Interviewer: What is the target?

Designer: It is a tyrosine-specific protein phosphatase domain-containing protein from a Candidatus Jorgensenbacteria bacterium, possibly just one domain of it. The binder is a 65-residue minibinder.

Interviewer: The target sequence is MTPTRTLHSKEPVFEYNQITENIFIGTNMCCQTHFDDDLIAQDVWADISLEGERLDMPFGVSYFGWLPVEDGLAPTDDQMKFGVAMLDQLIGMGKRLYVHCEHGHGRSPTLVAAYFIMKGDSVGDAIERIRKKRSMIHITPKQKKALERWYTHVNSE

The starting binder is SRRAEEYLREANEALDRALAHFDREAVRLRREYPDLEPVLVASVDPEGSGGKLEVDASIQLRPKR

The predicted pose of the binder on its target:
């Protein structure tokens, strides 16, 4: 009996993109047993995970944030608030951050987009700023709806 | 903007407390356990409680690389 899928065909490879001076987005292969040496060499000392399915082992970083989200879903309002605050404060301290989920396609781009929205972007512009550097991102309808709600919270009412 | 700052106030306050505590304890922990590295660990579970922000923050001692 052959399984219909294998772990190799479903496991991400290690790859990432630098979105801004301070923000990297990539796969969960940063931190299987320790934080990646090449990321450390690029002065990345913070690991922010939105993967709810696995806990990182980020030996070597000074800050580990965990905002577990089911694949395809969006961070809750509380996860968005704290996650954006964490990104903003660590960036203000001059830190570089690796923000990831399993593949770096949906959950982690959603949080980074929320950060850009807090800094003044529209929802569309925030997503496009990320897509210009990481072209394969895929924001689901639920993630898009959460970003629209976030925009409303931080810009009016 | 002013609205964004107010909306994020609770999150910023929780983070400020965690970071301040980490800074104080990290100095002591590095002296007391020189072969270990203190790491600030913070999480927010999707299952919140009563509409109030709940942050789980701790300091972990981990082997140096």
């Amino acid at each position: 009996m052959t399984p219909t899928r294998t772990l190799h065909s479903k496991e991400p490879v290690f790859e990432y993109n630098q979105i801004t001076e301070n923000i990297f987005i990539g796969t969960n292969m940063c931190c299987q047993t320790h934080f990646d040496d090449d990321l450390i060499a690029q002065d990345v000392w913070a690991d922010i995970s939105l993967e709810g399915e696995r806990l990182d082992m980020p030996f070597g970083v000074s800050y580990f944030g965990w905002l577990p989200v089911e694949d395809g879903l969006a961070p809750t309002d509380d996860q968005m608030k704290f996650g954006v605050a964490m990104l903003d404060q660590l960036i203000g301290m001059g830190k570089r951050l690796y923000v990831h989920c399993e593949h770096g396609h949906g959950r982690s781009p959603t949080l980074v987009a929320a950060y850009f929205i807090m800094k003044g972007d529209s929802v569309g512009d925030a997503i496009e700023r990320i897509r210009k550097k990481r072209s394969m991102i895929h924001i689901t309808p639920k993630q898009k709806k959460a970003l629209e709600r976030w925009y409303t919270h931080v810009n009016s009412e | 903007s002013r609205r964004a700052e107010e909306y994020l106030r609770e999150a910023n306050e929780a983070l400020d407390r965690a970071l301040a505590h980490f800074d104080r304890e990290a100095v002591r922990l590095r002296r007391e356990y020189p072969d270990l590295e203190p790491v600030l660990v913070a999480s927010v579970d999707p299952e919140g409680s009563g509409g109030k922000l709940e942050v789980d923050a701790s300091i972990q001692l981990r082997p140096k690389r």

Where do they meet?

Designer: The site spans a target strand from Tyr63 to Trp66, nearby loops, and helices bearing Lys81, Phe82, Gln89 and Trp150. All structures and binding effects here come from computation, not measurement.

Interviewer: The first trial is Glu10Trp/Val44Thr. What do those binder residues touch?

Designer: Helical Glu10 grazes target Lys81. Val44, on the binder's first strand, makes backbone hydrogen bonds to target Trp66 and Gln79 and nestles against Leu67, Asp78 and Phe82. The predicted effect is strongly negative, with no reliable pose. A hydroxyl may suit that partly greasy pocket poorly, though the tryptophan could also be responsible.

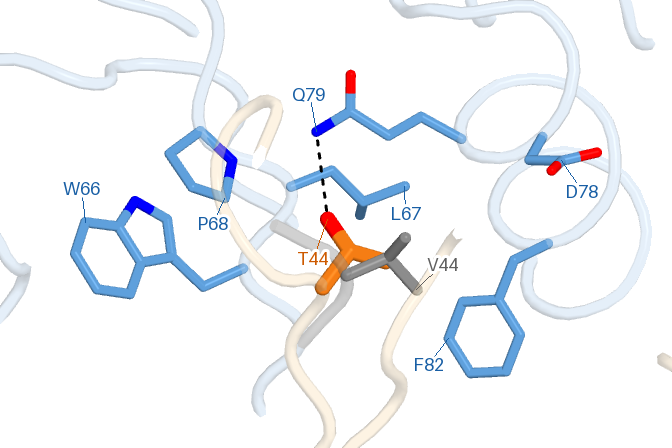
Val44Thr near target Trp66, Leu67 and Phe82, with the old side chain gray, the new one orange and target residues blue. In every panel, a dashed line is a polar contact in that particular model; a bond that most other predictions lack is treated as absent in the text.

Interviewer: What about Arg65Lys?

Designer: Arg65, the binder's last residue, forms a salt bridge with target Asp37, hydrogen-bonds to the Phe35 backbone and lies against Phe59 and Gly60. The variant is expected to be a much weaker binder than the start, and its placement is uncertain. Lysine keeps the charge, so arginine's reach and forked hydrogen-bonding tip probably matter.

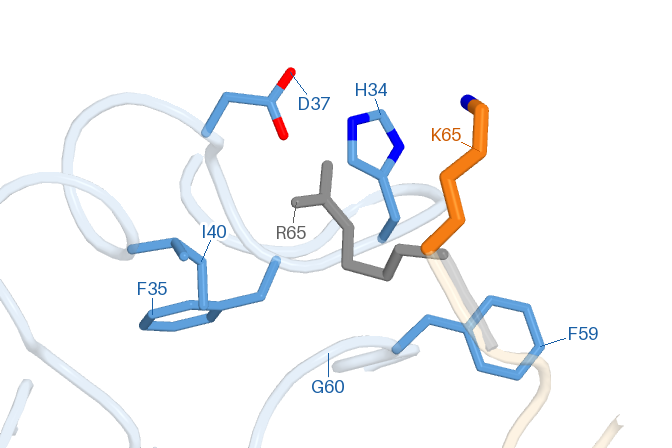
Arg65Lys, overlaid on the earlier pose, near target Phe35 and Asp37.

Interviewer: And Leu19Ile?

Designer: Leu19, in the binder's helix, rests on target Tyr63. The predicted effect is neutral, so the start stays. Isoleucine meets target Met93 instead, apparently trading one hydrophobic contact for another.

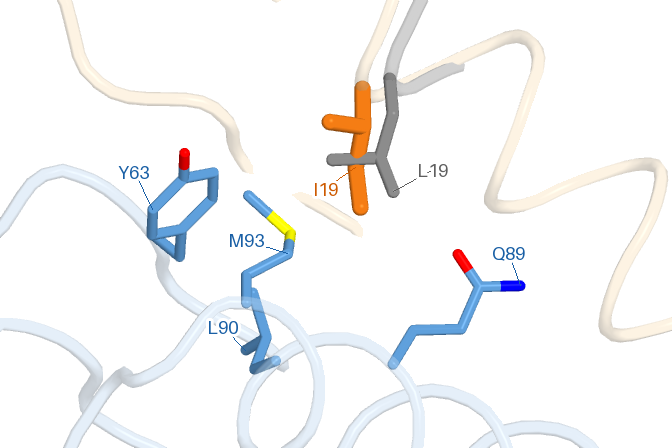
Leu19Ile near target Tyr63 and Met93.

Interviewer: How does Leu40Ala/Val44Leu fare?

Designer: Leu40 pairs its backbone with target Ser62 and Phe64 and leans on Tyr63, while Val44 sits by Leu67 and Phe82. A much weaker binder is expected, with no dependable pose. Alanine may leave Tyr63 uncovered, or leucine may fit valine's pocket badly.

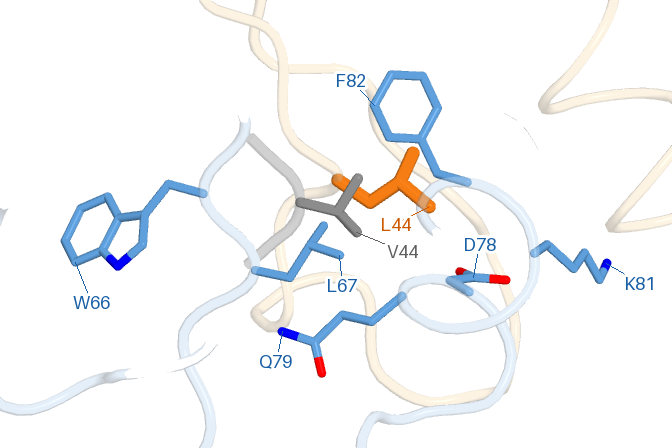
Val44Leu, overlaid on the earlier pose, near target Leu67 and Phe82.

Interviewer: Next is Tyr7Trp/Ala42Lys.

Designer: Helical Tyr7 lies among target Lys81, Trp150, His153 and Val154. Ala42 pairs with the backbone of target Phe64 and Trp66 and touches Phe82. The predicted effect is sharply negative, leaving the complex unresolved. Lysine could bury a charge beside Phe82, and the larger ring could crowd its neighbours.

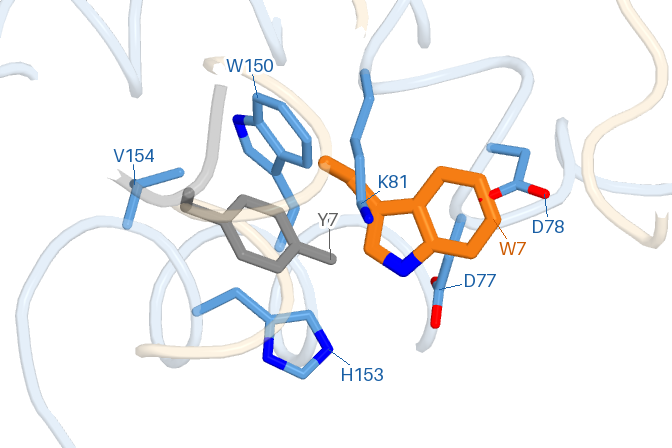
Tyr7Trp, overlaid on the earlier pose, near target Lys81, Trp150 and His153.

Interviewer: What happens with Ala4Asp/Val44Asn?

Designer: Ala4, early in the helix, touches target Val154, and Val44 occupies the pocket by Leu67 and Phe82. This is expected to be a far weaker binder, without a trustworthy pose. Both changes put polar groups against hydrophobic surface, so either might be costly.

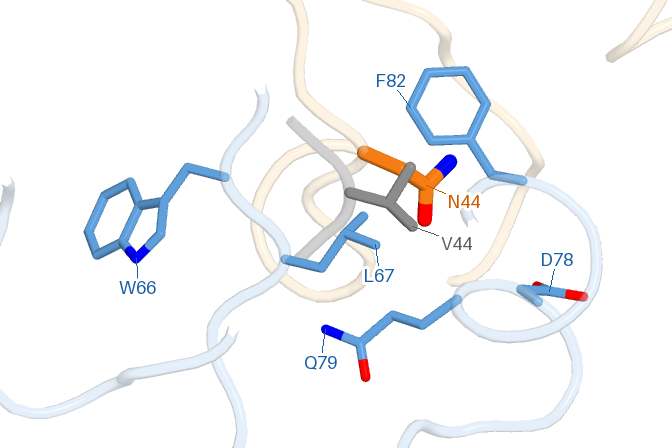
Val44Asn near target Trp66, Leu67 and Phe82.

Interviewer: And Asp16Phe/Leu19Gln?

Designer: On the helix, Asp16 hydrogen-bonds to target Gln89 and Leu19 touches Tyr63. The predicted effect is heavily negative, and no clear pose emerges. Phenylalanine's side chain cannot make that bond, and glutamine is less hydrophobic than leucine or isoleucine, but their shares cannot be separated.

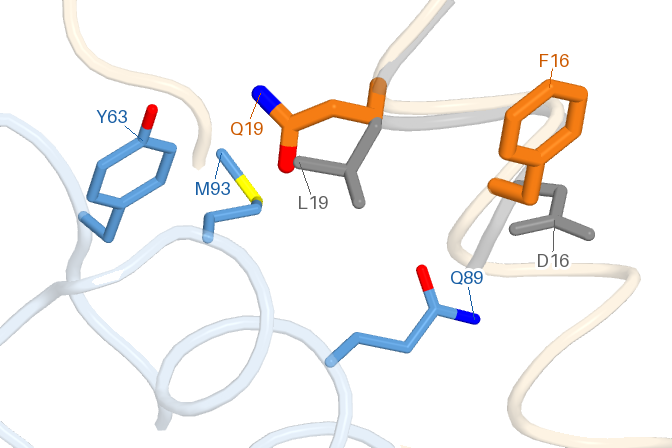
Leu19Gln and Asp16Phe, overlaid on the earlier pose, near target Tyr63, Gln89 and Met93.

Interviewer: What does Arg62Lys do?

Designer: Arg62, on the binder's second strand, lies against target Phe59. The predicted effect is positive, making this the best design so far. Lysine touches the same ring, so the contacts do not explain the gain.

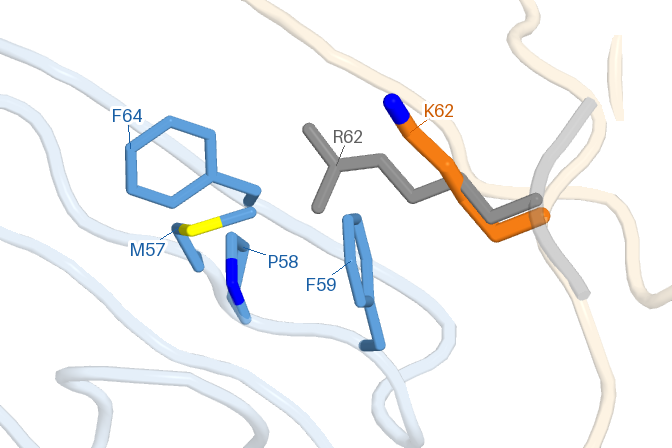
Arg62Lys near target Phe59.

Interviewer: With Lys62 carried forward, what about Ala11Leu/Leu53Ile?

Designer: Helical Ala11 touches target Lys81, and Leu53, in a loop, touches Asp78. Against the best design so far, a much weaker binder is expected, with no settled placement. Leucine may be too large where the helix approaches the target, or isoleucine's branching may disturb the loop.

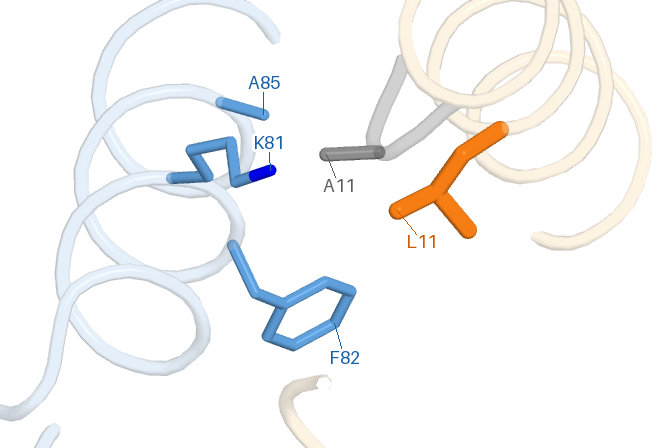
Ala11Leu, overlaid on the earlier pose, near target Lys81, Phe82 and Ala85.

Interviewer: And Leu40Met/Leu53Ile?

Designer: Leu40 covers target Tyr63 from the paired strand, and Leu53 meets Asp78. The predicted effect is strongly negative, and the pose is unreliable. Ile53 appears in both of these variants, which makes it a suspect, but it is never tested alone.

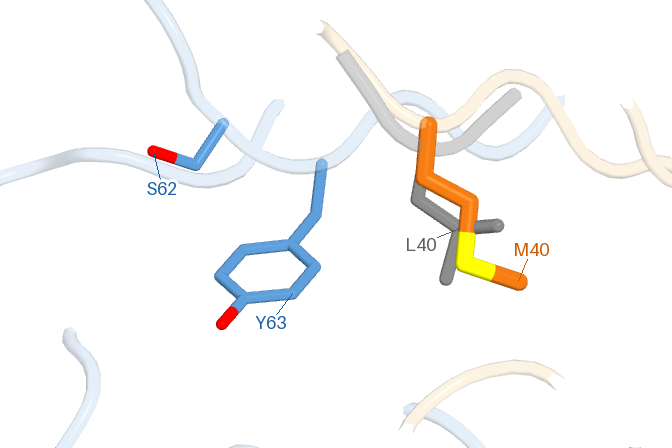
Leu40Met, overlaid on the earlier pose, near target Ser62 and Tyr63.

Interviewer: How about Pro46Ala/Arg65Pro?

Designer: Loop residue Pro46 only brushes target Pro68, Thr76 and Gln79. Arg65 bonds to target Asp37 and Phe35 and touches His34 and Gly60. The variant is expected to be a far weaker binder, with no convincing pose. Proline cannot supply arginine's side-chain bonds, which fits the lysine result, although Ala46 may contribute.

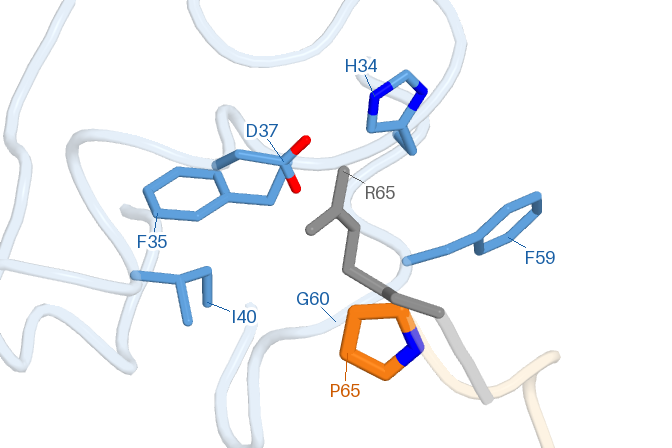
Arg65Pro, overlaid on the earlier pose, near target His34, Phe35 and Asp37.

Interviewer: Then comes Leu15Ile/Leu40Glu.

Designer: Leu15 reaches from the helix to target Phe82, Ala85, Met86 and Gln89, while Leu40 lies on Tyr63. The predicted effect is very negative, and the binder cannot be placed reliably. Glutamate brings charge to an aromatic contact, and isoleucine is less comfortable in helices; either could matter.

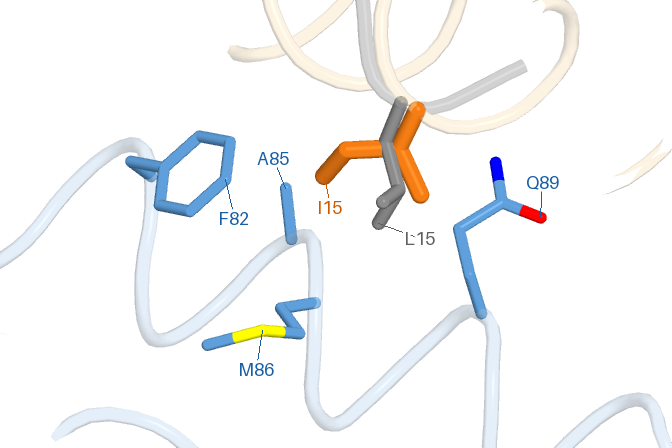
Leu15Ile near target Phe82, Ala85, Met86 and Gln89.

Interviewer: What about Val39Trp?

Designer: Val39, on the first strand, touches target Val61 and Tyr63. This change alone is expected to give a much weaker binder, with an uncertain pose. Tryptophan is probably too bulky where the strands come together.

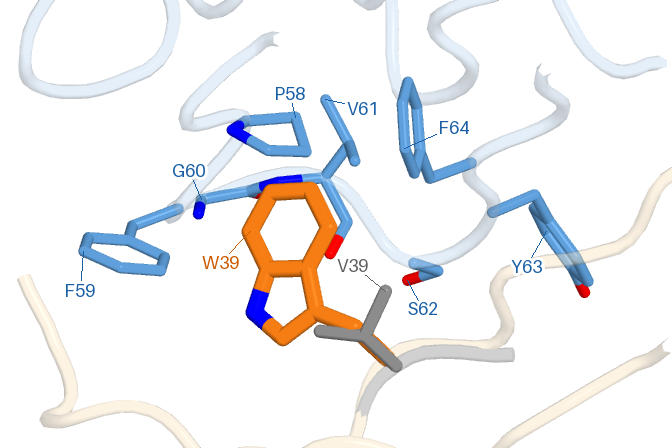
Val39Trp, overlaid on the earlier pose, near target Val61 and Tyr63.

Interviewer: And Leu8Asn/Ser43Ala?

Designer: Helical Leu8 contacts target Lys81 and Trp150, and strand residue Ser43 contacts Trp66. The predicted effect is negative. Asn8 still touches Lys81 and hydrogen-bonds to its backbone but leaves Trp150, while Ala43 keeps Trp66. Binder Ala4 shifts from target Val154 to Met118, and binder Arg3 loses Ser156. The new bond may not repay the lost hydrophobic contact, though Ala43 could share the cost.

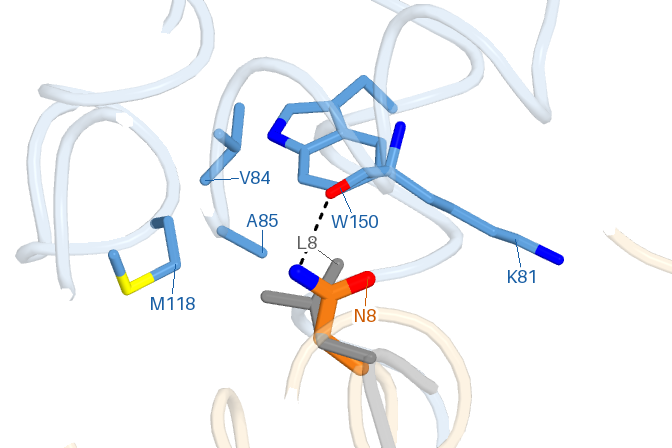
Leu8Asn near target Lys81, Met118 and Trp150.

Interviewer: What does Asp45Tyr do?

Designer: Asp45, in the loop after the first strand, skims target Pro68 and Gln79. A far weaker binder is expected, and the complex is poorly defined. The loop may have no room for a large ring.

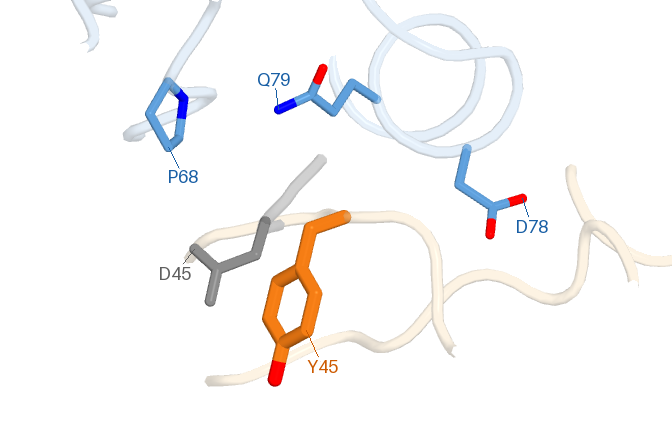
Asp45Tyr, overlaid on the earlier pose, near target Pro68 and Gln79.

Interviewer: How does Glu5Asp/Val55Tyr fare?

Designer: Helical Glu5 has no lasting target contact, and Val55, in a loop, touches target Phe82. This is expected to be a stronger binder and becomes the best design so far. Tyr55 stays on Phe82 and Asp5 makes no steady contact, while binder Ala4 loses target Val154 and binder Leu15 loses Gln89. Ring-to-ring contact is a plausible reason, but neither change is isolated.

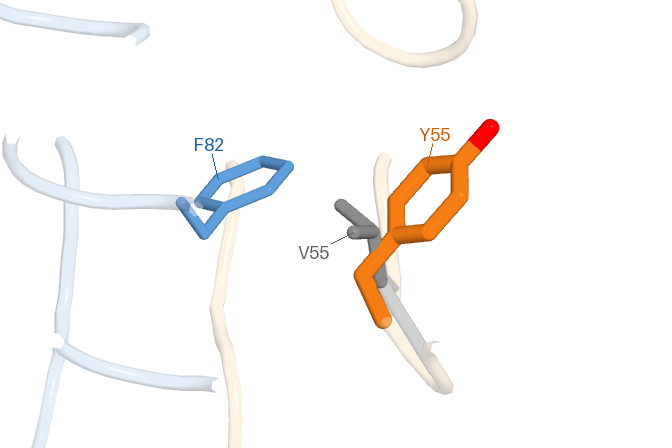
Val55Tyr beside target Phe82.

Interviewer: With those kept, what about Leu15Phe/Asp45Gly?

Designer: Leu15 now touches target Phe82, Ala85 and Met86, and Asp45 grazes Pro68 and Gln79. The predicted effect is positive, and both changes join the best design so far. Phe15 keeps Phe82 and Met86, leaves Ala85, and reaches Gln89 and Leu90. Gly45 makes a backbone hydrogen bond to Gln79. The ring may fill the hydrophobic patch better, and glycine may let the loop settle closer.

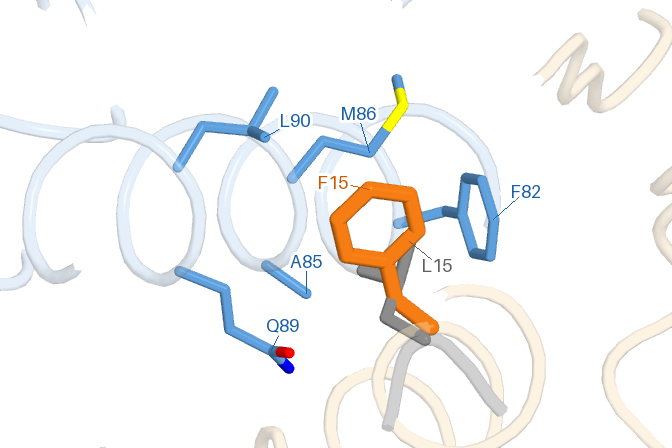
Leu15Phe near target Phe82, Met86, Gln89 and Leu90.

Interviewer: And Leu8Ile/Lys62Leu?

Designer: Leu8 sits against target Lys81, Met118 and Trp150, and Lys62 against Phe59. The predicted effect is about neutral, so neither is kept. Ile8 trades Met118 for Ala85, Leu62 stays on Phe59, and binder Val39 gains target Val61. Both positions seem to accept these hydrophobic side chains, unless opposing effects cancel.

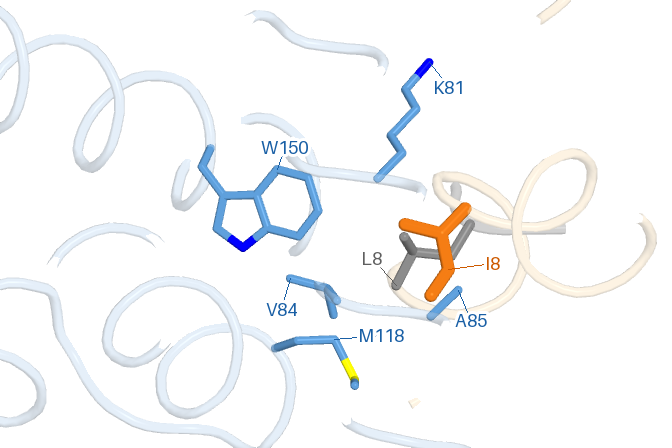
Leu8Ile near target Lys81, Ala85, Met118 and Trp150.

Interviewer: What about Leu40Phe/Ala42Ile?

Designer: Both belong to the paired strand, with Leu40 on target Tyr63 and Ala42 on Phe82. The variant is expected to be a weaker binder. The pairing and those contacts survive, and Ile42 adds target Met86. However, binder Phe15 loses target Leu90, Val39 loses Tyr63, and Gly45 loses its bond to Gln79. The extra bulk may nudge neighbouring residues off the target.

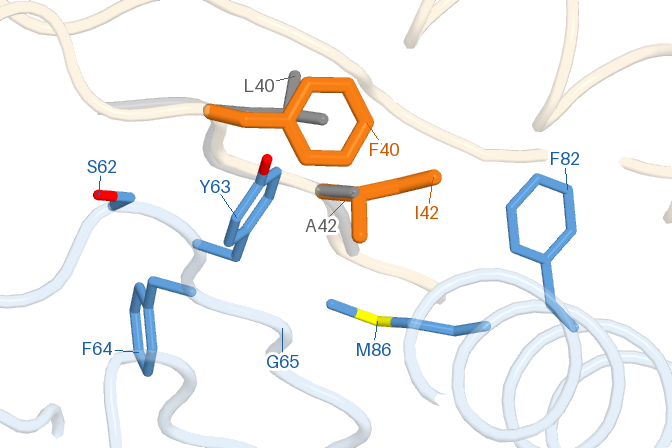
Ala42Ile and Leu40Phe near target Tyr63, Phe82 and Met86.

Interviewer: Which design is best overall?

Designer: The one carrying Glu5Asp/Leu15Phe/Asp45Gly/Val55Tyr/Arg62Lys. It is expected to be a much stronger binder than the start, and its interface is predicted with confidence.

Its sequence is SRRADEYLREANEAFDRALAHFDREAVRLRREYPDLEPVLVASVGPEGSGGKLEYDASIQLKPKR

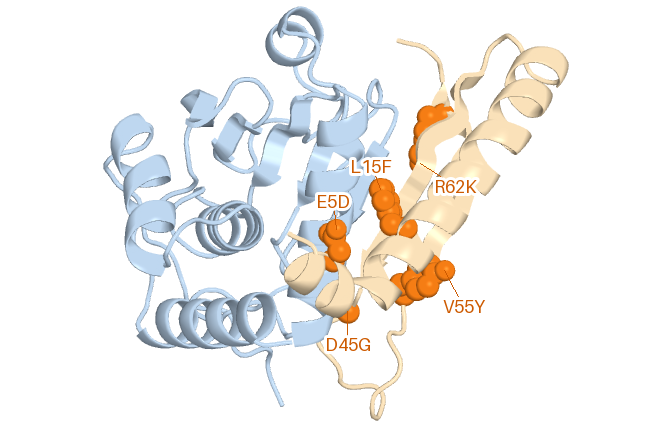
The whole final complex, with the target pale blue, the binder pale orange and side chains that differ from the start as orange spheres.

Interviewer: So what does this target want from a binder?

Designer: The predictions favor a strand paired with target Ser62, Phe64 and Trp66, carrying modest hydrophobic side chains: Val39, Leu40, Ala42 and Val44. Alongside it, they favor a helix with Tyr7 and a hydrophobic residue at position 8 against target Lys81 and Trp150, a small Ala11, Asn12 hydrogen-bonding to target Gln89, and leucine or isoleucine at 19.

Around target Phe82, they favor aromatic rings at binder positions 15 and 55, with glycine at 45 near target Gln79, though each arrived with another change. At the binder's tail, they favor lysine over arginine at 62, and arginine at 65 for target Asp37 and the Phe35 backbone.

The clearest things to avoid are large rings at 39 and 45 and replacing Arg65, even with lysine. Paired changes also argue, less directly, against adding bulk or polarity along the strand and putting polar groups on the helix's hydrophobic face.